Nanobody design against a SusC/RagA outer membrane protein

The target is a TonB-linked outer membrane protein of the SusC/RagA family from Marinilabiliaceae, possibly just one domain of it.

Target sequence: MKKALLLFAMVTFMSMSSFTGEKNNKAKATVVAKTSINGSVMDETTGETLVGVEVILEGTDLKTYTDFDGHFTFDGVSVGKYTVNAKLISYNEIKGRELKVEASTHNHIAFKMKQANK

Starting nanobody, numbered sequentially along the chain: EVQLVESGGGLVQPGGSLRLSCAASGFTFRRYILAWFRQAPGKEREFVAESINVDRINYGASVVGRFTMSRDDSKNTVYLQMNSLRAEDTAVYYCAAVHEFDADGEFDYWGQGTLVTVSS

Folding the sequences together gives this model.
């Protein structure tokens, strides 16, 4: 059983050292920490990775597509709770997948998409 | 059966370097997300680094610029090169793995840990 990850992610959270007004490396604002979301998309039945899946963070203008390995990334994402949708022609759309995004932590989501009925 | 075994821990002086290894048996690393975590005495386990694949590696803020993670999928081994070690890096270091298809924010497999002590 796998239960340890969340707590450790919170300990390294926030990259708070990036918030502390240290101005020497980057022009970081005092806004909410930015991180990334990484994910993978595969066919539920075959296990094959799916290329070109449209992935959208609801409530934002952020959209991306999976690469040849079925991977996608959103960069520059503020910490918070998001709803992630995935869409590919000939597959049932995935809607409403929730993800809690934390700074300096594992923000990964996996989609298993089912082929649409003919 | 799946096992992860860490090695390479030991005693090192501040400013020194140490290289940890984690070898897998019972599965191959292909399509696995691999990670290093650490737990110092009296503290919660802390994320150190993760490798989504050989080209995509994320680091915790406390170690970025000092630690380098790598993986060799042909040898089912992942490494953590730790440079510029500090006393606060003293911890038991754990290797963890999860298949990318099962990655819902938690890792399925964990090693037993290797102790790193940084002290003069």

All structures and binding effects described here are computed predictions, not measurements.

1. Glu100Pro changes a CDR3 residue of the nanobody that hydrogen bonds to target His71 and, through its backbone, to target Ser40. The mutation is predicted to be deleterious, and the starting sequence remains the working design. No reliable binding mode emerges. Proline has neither a backbone NH nor a polar side chain, and it constrains the loop, so it is probably a poor substitute for both bonds.

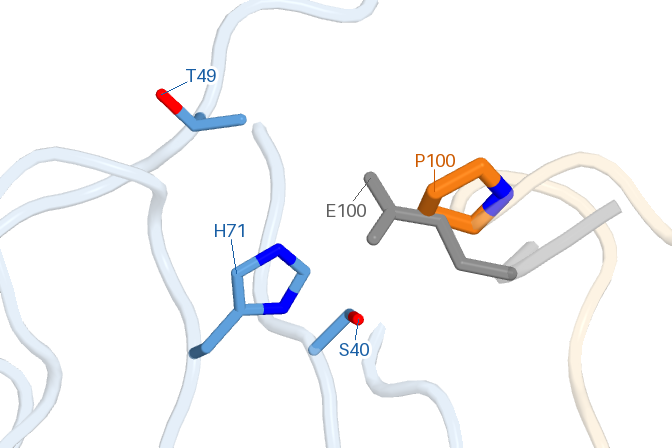
Glu100Pro near target Ser40, Thr49 and His71, with the old side chain in gray, the new one in orange and target residues in blue. The close-ups each come from a single predicted structure, whose polar contacts are dashed; only those that persist from model to model count as bonds in the text.

2. Phe101Ile and Ala103Glu alter two CDR3 residues that rest against target Met42 and His108, respectively. The design is inferior by the score and is set aside. Its placement on the target is uncertain, and this pair alone cannot tell us whether the lost ring or the added charge matters more.

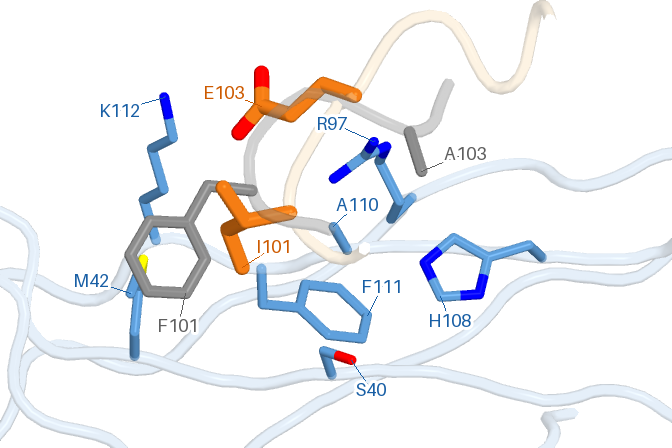
Phe101Ile and Ala103Glu, with target residues including Met42, His108 and Lys112.

3. Ala103Leu is paired with Phe107Met, at a CDR3 position where the ring lies against target His106, near the alanine's partner His108. Together they are expected to hurt. The model cannot dock the variant convincingly. Both replacements are hydrophobic, so shape may be the difficulty, but the pair does not single out either one.

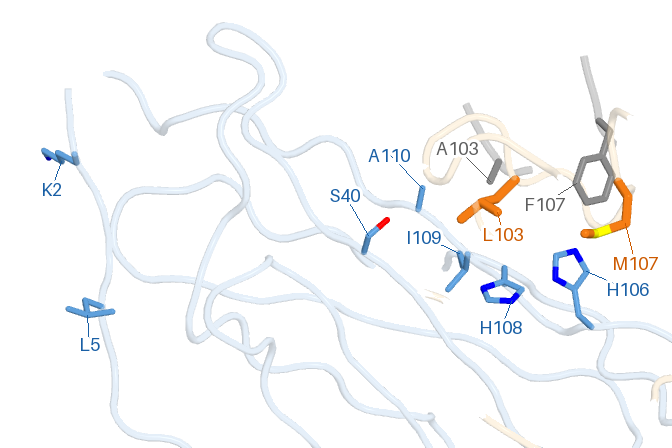
Ala103Leu and Phe107Met, with target residues including His106 and His108.

4. Ala103Leu now comes alone, enlarging the methyl group that touches target His108. It is predicted to be deleterious, again without a dependable pose. Leucine is therefore enough to do harm with Phe107 intact, perhaps because the loop in this arrangement has little room for a larger side chain.

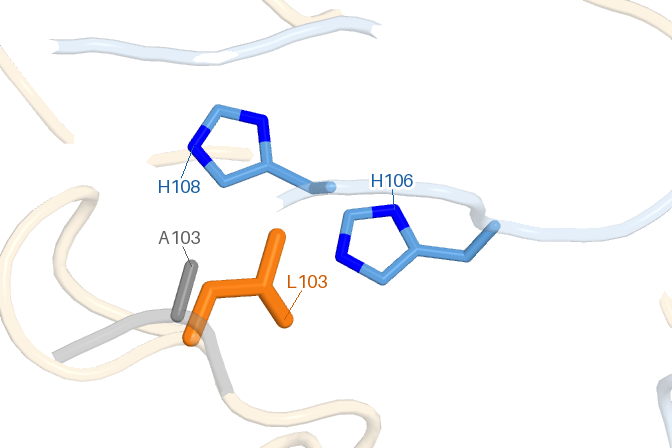
Ala103Leu laid onto the earlier design's pose, beside target His106 and His108.

5. Ala103Tyr and Phe107Tyr put phenolic rings at the positions touching target His108 and His106. This design scores as inferior, and its orientation is unresolved. Crowding at 103 would agree with the leucine result, although the added hydroxyl at 107 could also contribute.

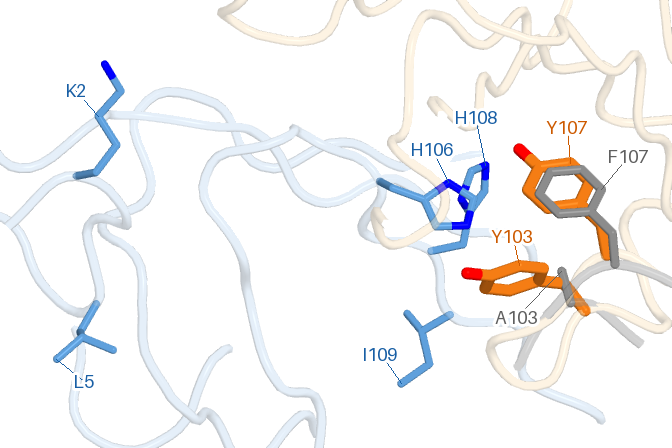
Ala103Tyr and Phe107Tyr, with target residues including His106, His108 and Ile109.

6. Arg56Leu and Phe107Ile are made together. Arg56, in CDR2, lies against target Thr73 and forms a salt bridge with target Asp75, while Phe107 contacts target His106. The combination is expected to hurt and is not kept. With no trustworthy complex to inspect, the loss could come from removing the charge, the ring or both.

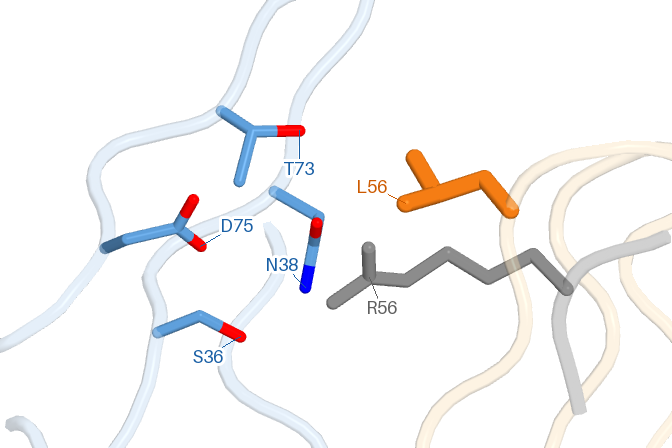
Arg56Leu near target Ser36, Asn38, Thr73 and Asp75.

7. Glu100Gln swaps a carboxylate for an amide at the residue bonded to target Ser40 and His71. The prediction is deleterious, and no clear pose is found. Glutamine keeps the length and the backbone NH, so this result, taken with proline, suggests that the carboxylate itself matters, plausibly as a charged hydrogen bond acceptor.

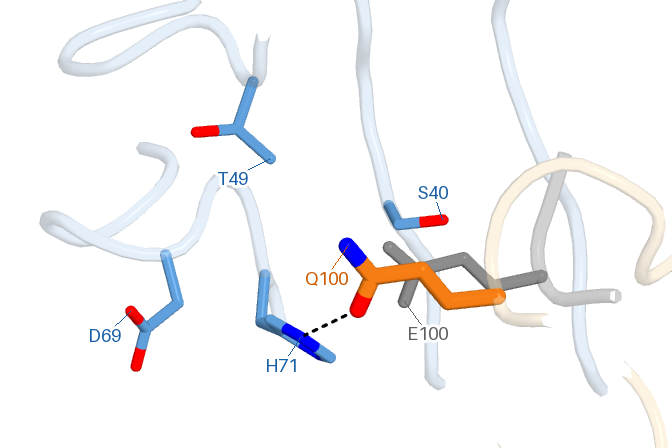
Glu100Gln near target Ser40, Thr49, Asp69 and His71.

8. Arg56Leu alone removes the side chain that meets target Thr73 and Asp75. It is predicted to be neutral, and the working design is unchanged. Leucine only grazes target Asn38 and Thr73, but the nanobody shifts: its Phe47 reaches target His106, Glu100 gains a hydrogen bond to target Ser40, and Phe101 meets target Lys112. These contacts may offset the lost salt bridge, and the result points toward Phe107Ile as the likelier liability in design 6.

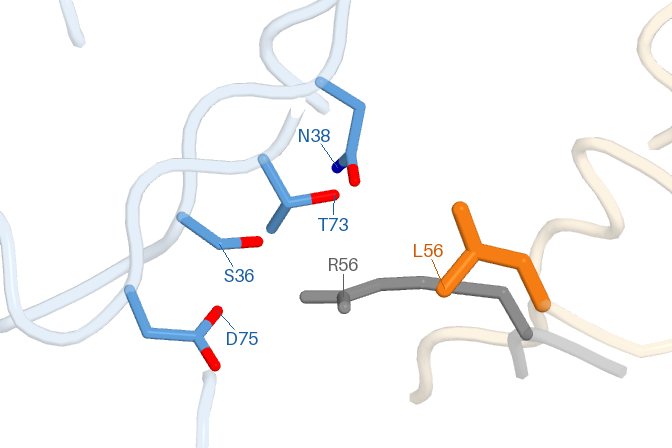
Arg56Leu with target Ser36, Asn38, Thr73 and Asp75.

9. Phe101Ile alone replaces the ring on target Met42 with a branched aliphatic group. The effect is predicted to be neutral, and the mutation is not adopted. The pose is unreliable, so this is weak evidence that isoleucine can do the same job. It does suggest that Ala103Glu contributed to the loss in design 2.

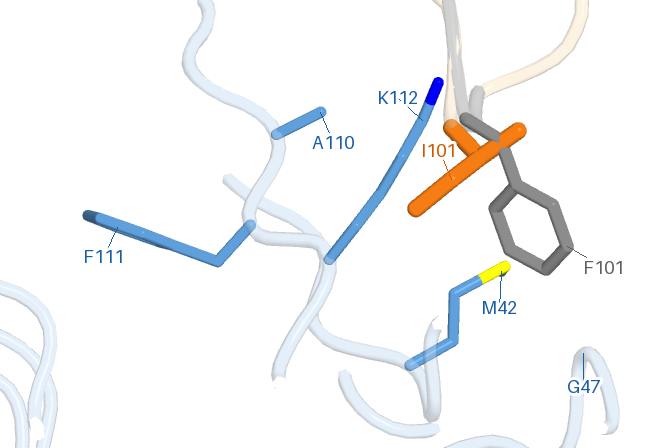
Phe101Ile, with target residues including Met42, Ala110 and Lys112.

10. Ala103Glu is combined with Gly105Asn in CDR3. The alanine contacts target His108, and the glycine only brushes target His106 and His108. This design is far superior by the score and becomes the working design. Asn105 hydrogen bonds to target His106 and to the backbone of target His108, while Glu103 lies against target Lys112. The pose shifts, Glu100 gains a hydrogen bond to target Ser40, Phe101 reaches target Val41, and the salt bridge from nanobody Asp104 to target Arg97 is lost. An amide can both donate and accept hydrogen bonds, so Asn105 may anchor the loop in a register that accommodates Glu103. It is never tested alone, however, and the credit belongs to the pair.

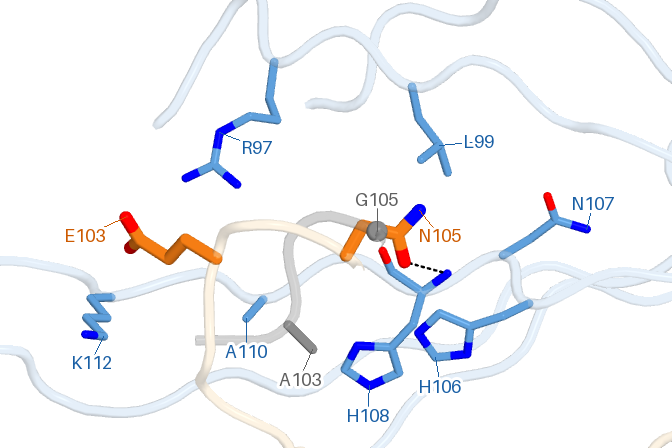
Gly105Asn and Ala103Glu, with target residues including His106, His108 and Lys112.

11. Ile52Leu moves the branch point of a CDR2 side chain that touches target Asn38. It is predicted to be beneficial and is carried forward. Leucine keeps that contact and also reaches target His71 and His108. Nanobody Glu50 gains a hydrogen bond to the backbone of target Asn107, and Arg56 trades target Ser36 and Asp75 for a salt bridge with Asp67 and a bond to the His71 backbone. Phe101 loses contact with target Thr49. Branching farther from the backbone probably lets leucine fill the space by the two histidines and settle its polar neighbors.

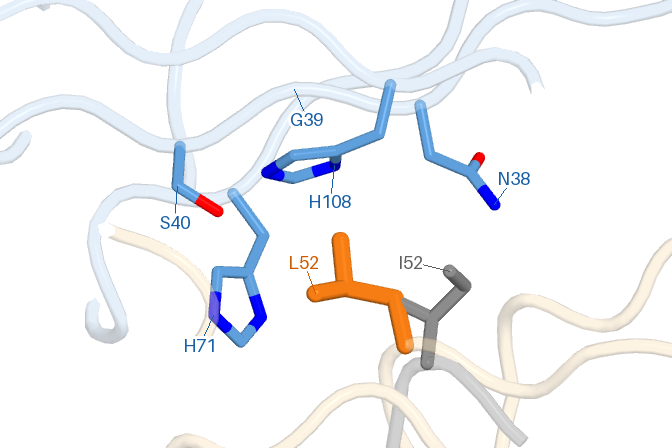
Ile52Leu among target Asn38, Gly39, Ser40, His71 and His108.

12. Phe101Val shrinks a side chain that now spreads over target Ser40, Val41, Met42, Ala110 and Lys112. It is expected to hurt badly, so phenylalanine stays. No convincing pose remains, and valine is probably too small to cover this patch. Isoleucine was neutral earlier, but it is larger and was tested before the interface rearranged.

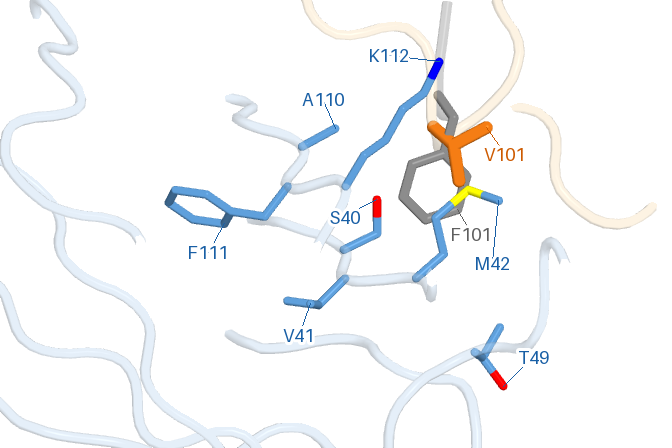
Phe101Val, with target residues including Ser40, Val41, Met42, Ala110 and Lys112.

13. Val98Leu enlarges a residue at the base of CDR3 that has no consistent contact with the target. The design is inferior by the score and is dropped. Leucine makes only glancing contact with target His106, and the pose moves. Arg56, Phe101 and Glu103 pick up target Thr73, Thr49 and Lys112, respectively, but Leu52 leaves both target histidines and Glu50 loses its bond to the target Asn107 backbone. The added bulk seems to displace more valuable contacts than it creates.

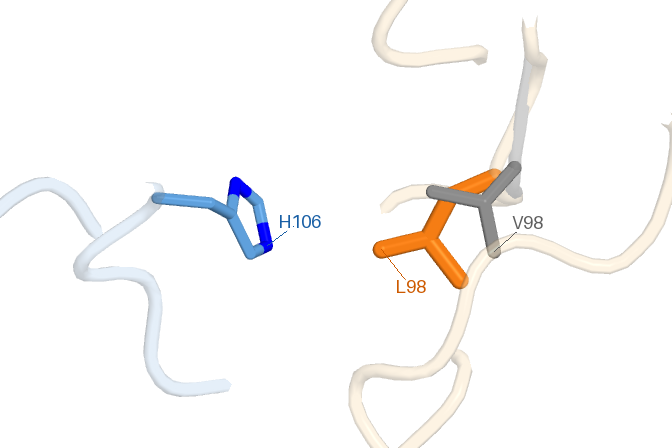
Val98Leu beside target His106.

14. Leu34Met in CDR1 and Asp108Ala in CDR3 change two nanobody residues without persistent target contacts. The pair is expected to help and joins the working design. Neither new side chain engages the target steadily, so the contacts do not explain the gain. An indirect effect on loop shape or charge is possible, and the two contributions cannot be separated.

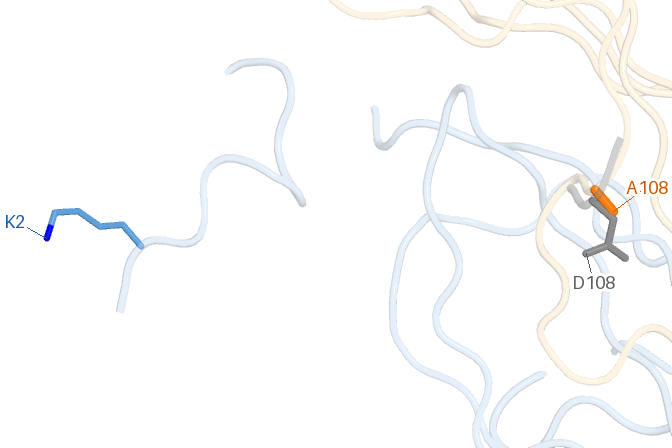
Asp108Ala, with target Lys2.

15. Leu52Phe puts a ring where leucine meets target Asn38, His71 and His108. It is predicted to be strongly deleterious, and leucine is retained. Phenylalanine keeps all those partners and adds target Gly39, but the nanobody shifts. Its Arg31 bonds to the target Asp69 backbone, and Arg56 leaves target Asp67 for Thr73 and Asp75. Ile33 loses target His106, and Glu50 loses the target Asn107 backbone. The ring probably takes up too much room for its neighbors to hold their positions.

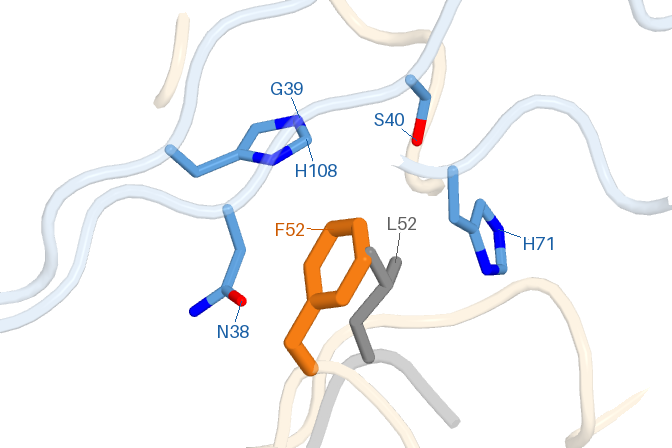
Leu52Phe among target Asn38, Gly39, Ser40, His71 and His108.

16. Leu52Ile restores the starting residue at the same site against target Asn38, His71 and His108. The design is far inferior by the score and is discarded. Isoleucine reaches only Asn38. Arg56 returns to target Ser36 and Asp75, giving up Asp67 and the His71 backbone, and Glu50 again loses the target Asn107 backbone, although Glu103 regains target Lys112. This largely reverses design 11 and supports the inference that position 52 selects for shape, since the two isomers are similar in size and hydrophobicity.

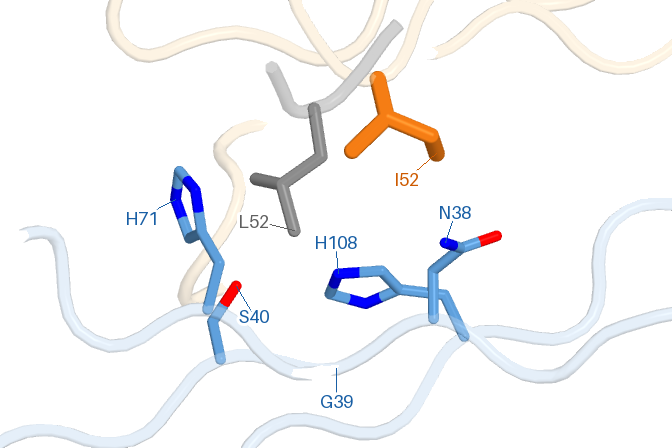
Leu52Ile among target Asn38, Gly39, Ser40, His71 and His108.

17. Arg31Leu changes a CDR1 residue that lightly touches target Thr49 and Asp69, and Phe107Leu replaces the ring on target His106. The pair is expected to hurt severely, leaving the working design as it was. The model finds no secure placement. Losing a flat ring against the histidine is a plausible cause, but losing the positive charge near Asp69 cannot be excluded.

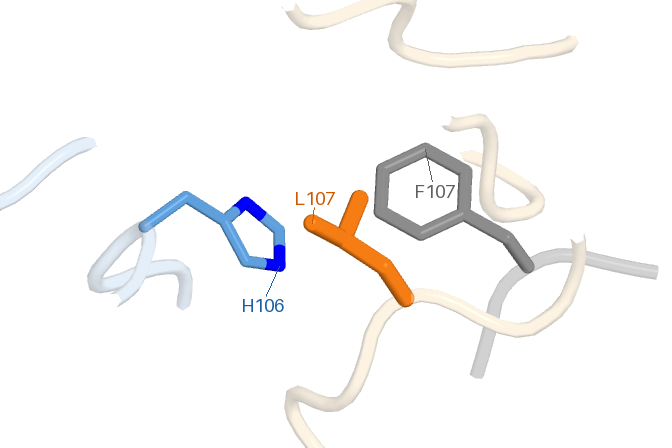
Phe107Leu beside target His106.

The best overall is design 14, which carries Leu34Met, Ile52Leu, Ala103Glu, Gly105Asn and Asp108Ala. It is far superior to the start by the score, and its interface is predicted with confidence.

Final sequence: EVQLVESGGGLVQPGGSLRLSCAASGFTFRRYIMAWFRQAPGKEREFVAESLNVDRINYGASVVGRFTMSRDDSKNTVYLQMNSLRAEDTAVYYCAAVHEFDEDNEFAYWGQGTLVTVSS

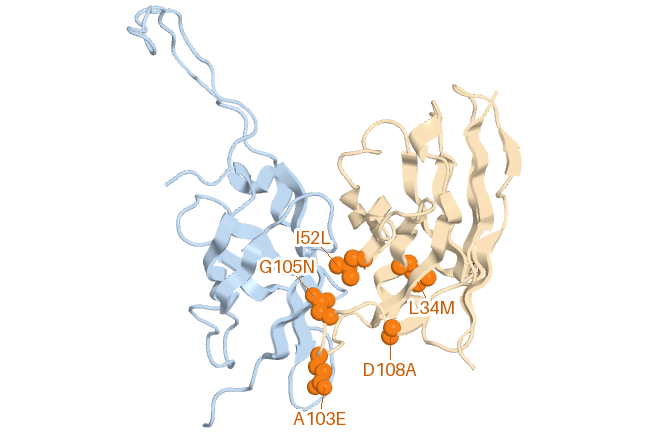
The whole final complex, with the target in pale blue, the nanobody in pale orange and the side chains that differ from the start as orange spheres.

The predictions favor a binder that combines close packing with hydrogen bonds around the target's His71, His106 and His108. Leucine suits nanobody position 52, reaching target Asn38, His71 and His108, whereas isoleucine falls short and phenylalanine appears to crowd the site. Position 100 favors glutamate, which bonds to target Ser40 and His71. Position 101 favors a large hydrophobic side chain over the strand surface formed by target Ser40, Val41, Met42 and Ala110.

At target His106, the modelled interface uses packing from Ile33 and Phe107 and hydrogen bonds from Glu50 and Asn105, which also bind the adjacent target backbone. Asn105 is supported together with Glu103, and Met34 together with Ala108. Every design replacing Phe107 scores lower, though each carries a second mutation. Around the edge, nanobody Phe47 and Ala61 meet the target loop at Ser104, Asn53 and Asn58 bond to target His71 and Ser36, and Arg56 pairs with target Asp67, although that arginine was dispensable in the starting design.

The predictions argue against proline or glutamine at 100, valine at 101, and leucine at 98 or 103. They also discourage added bulk that wins a local contact while disturbing the arrangement of Glu50, Leu52 and Arg56.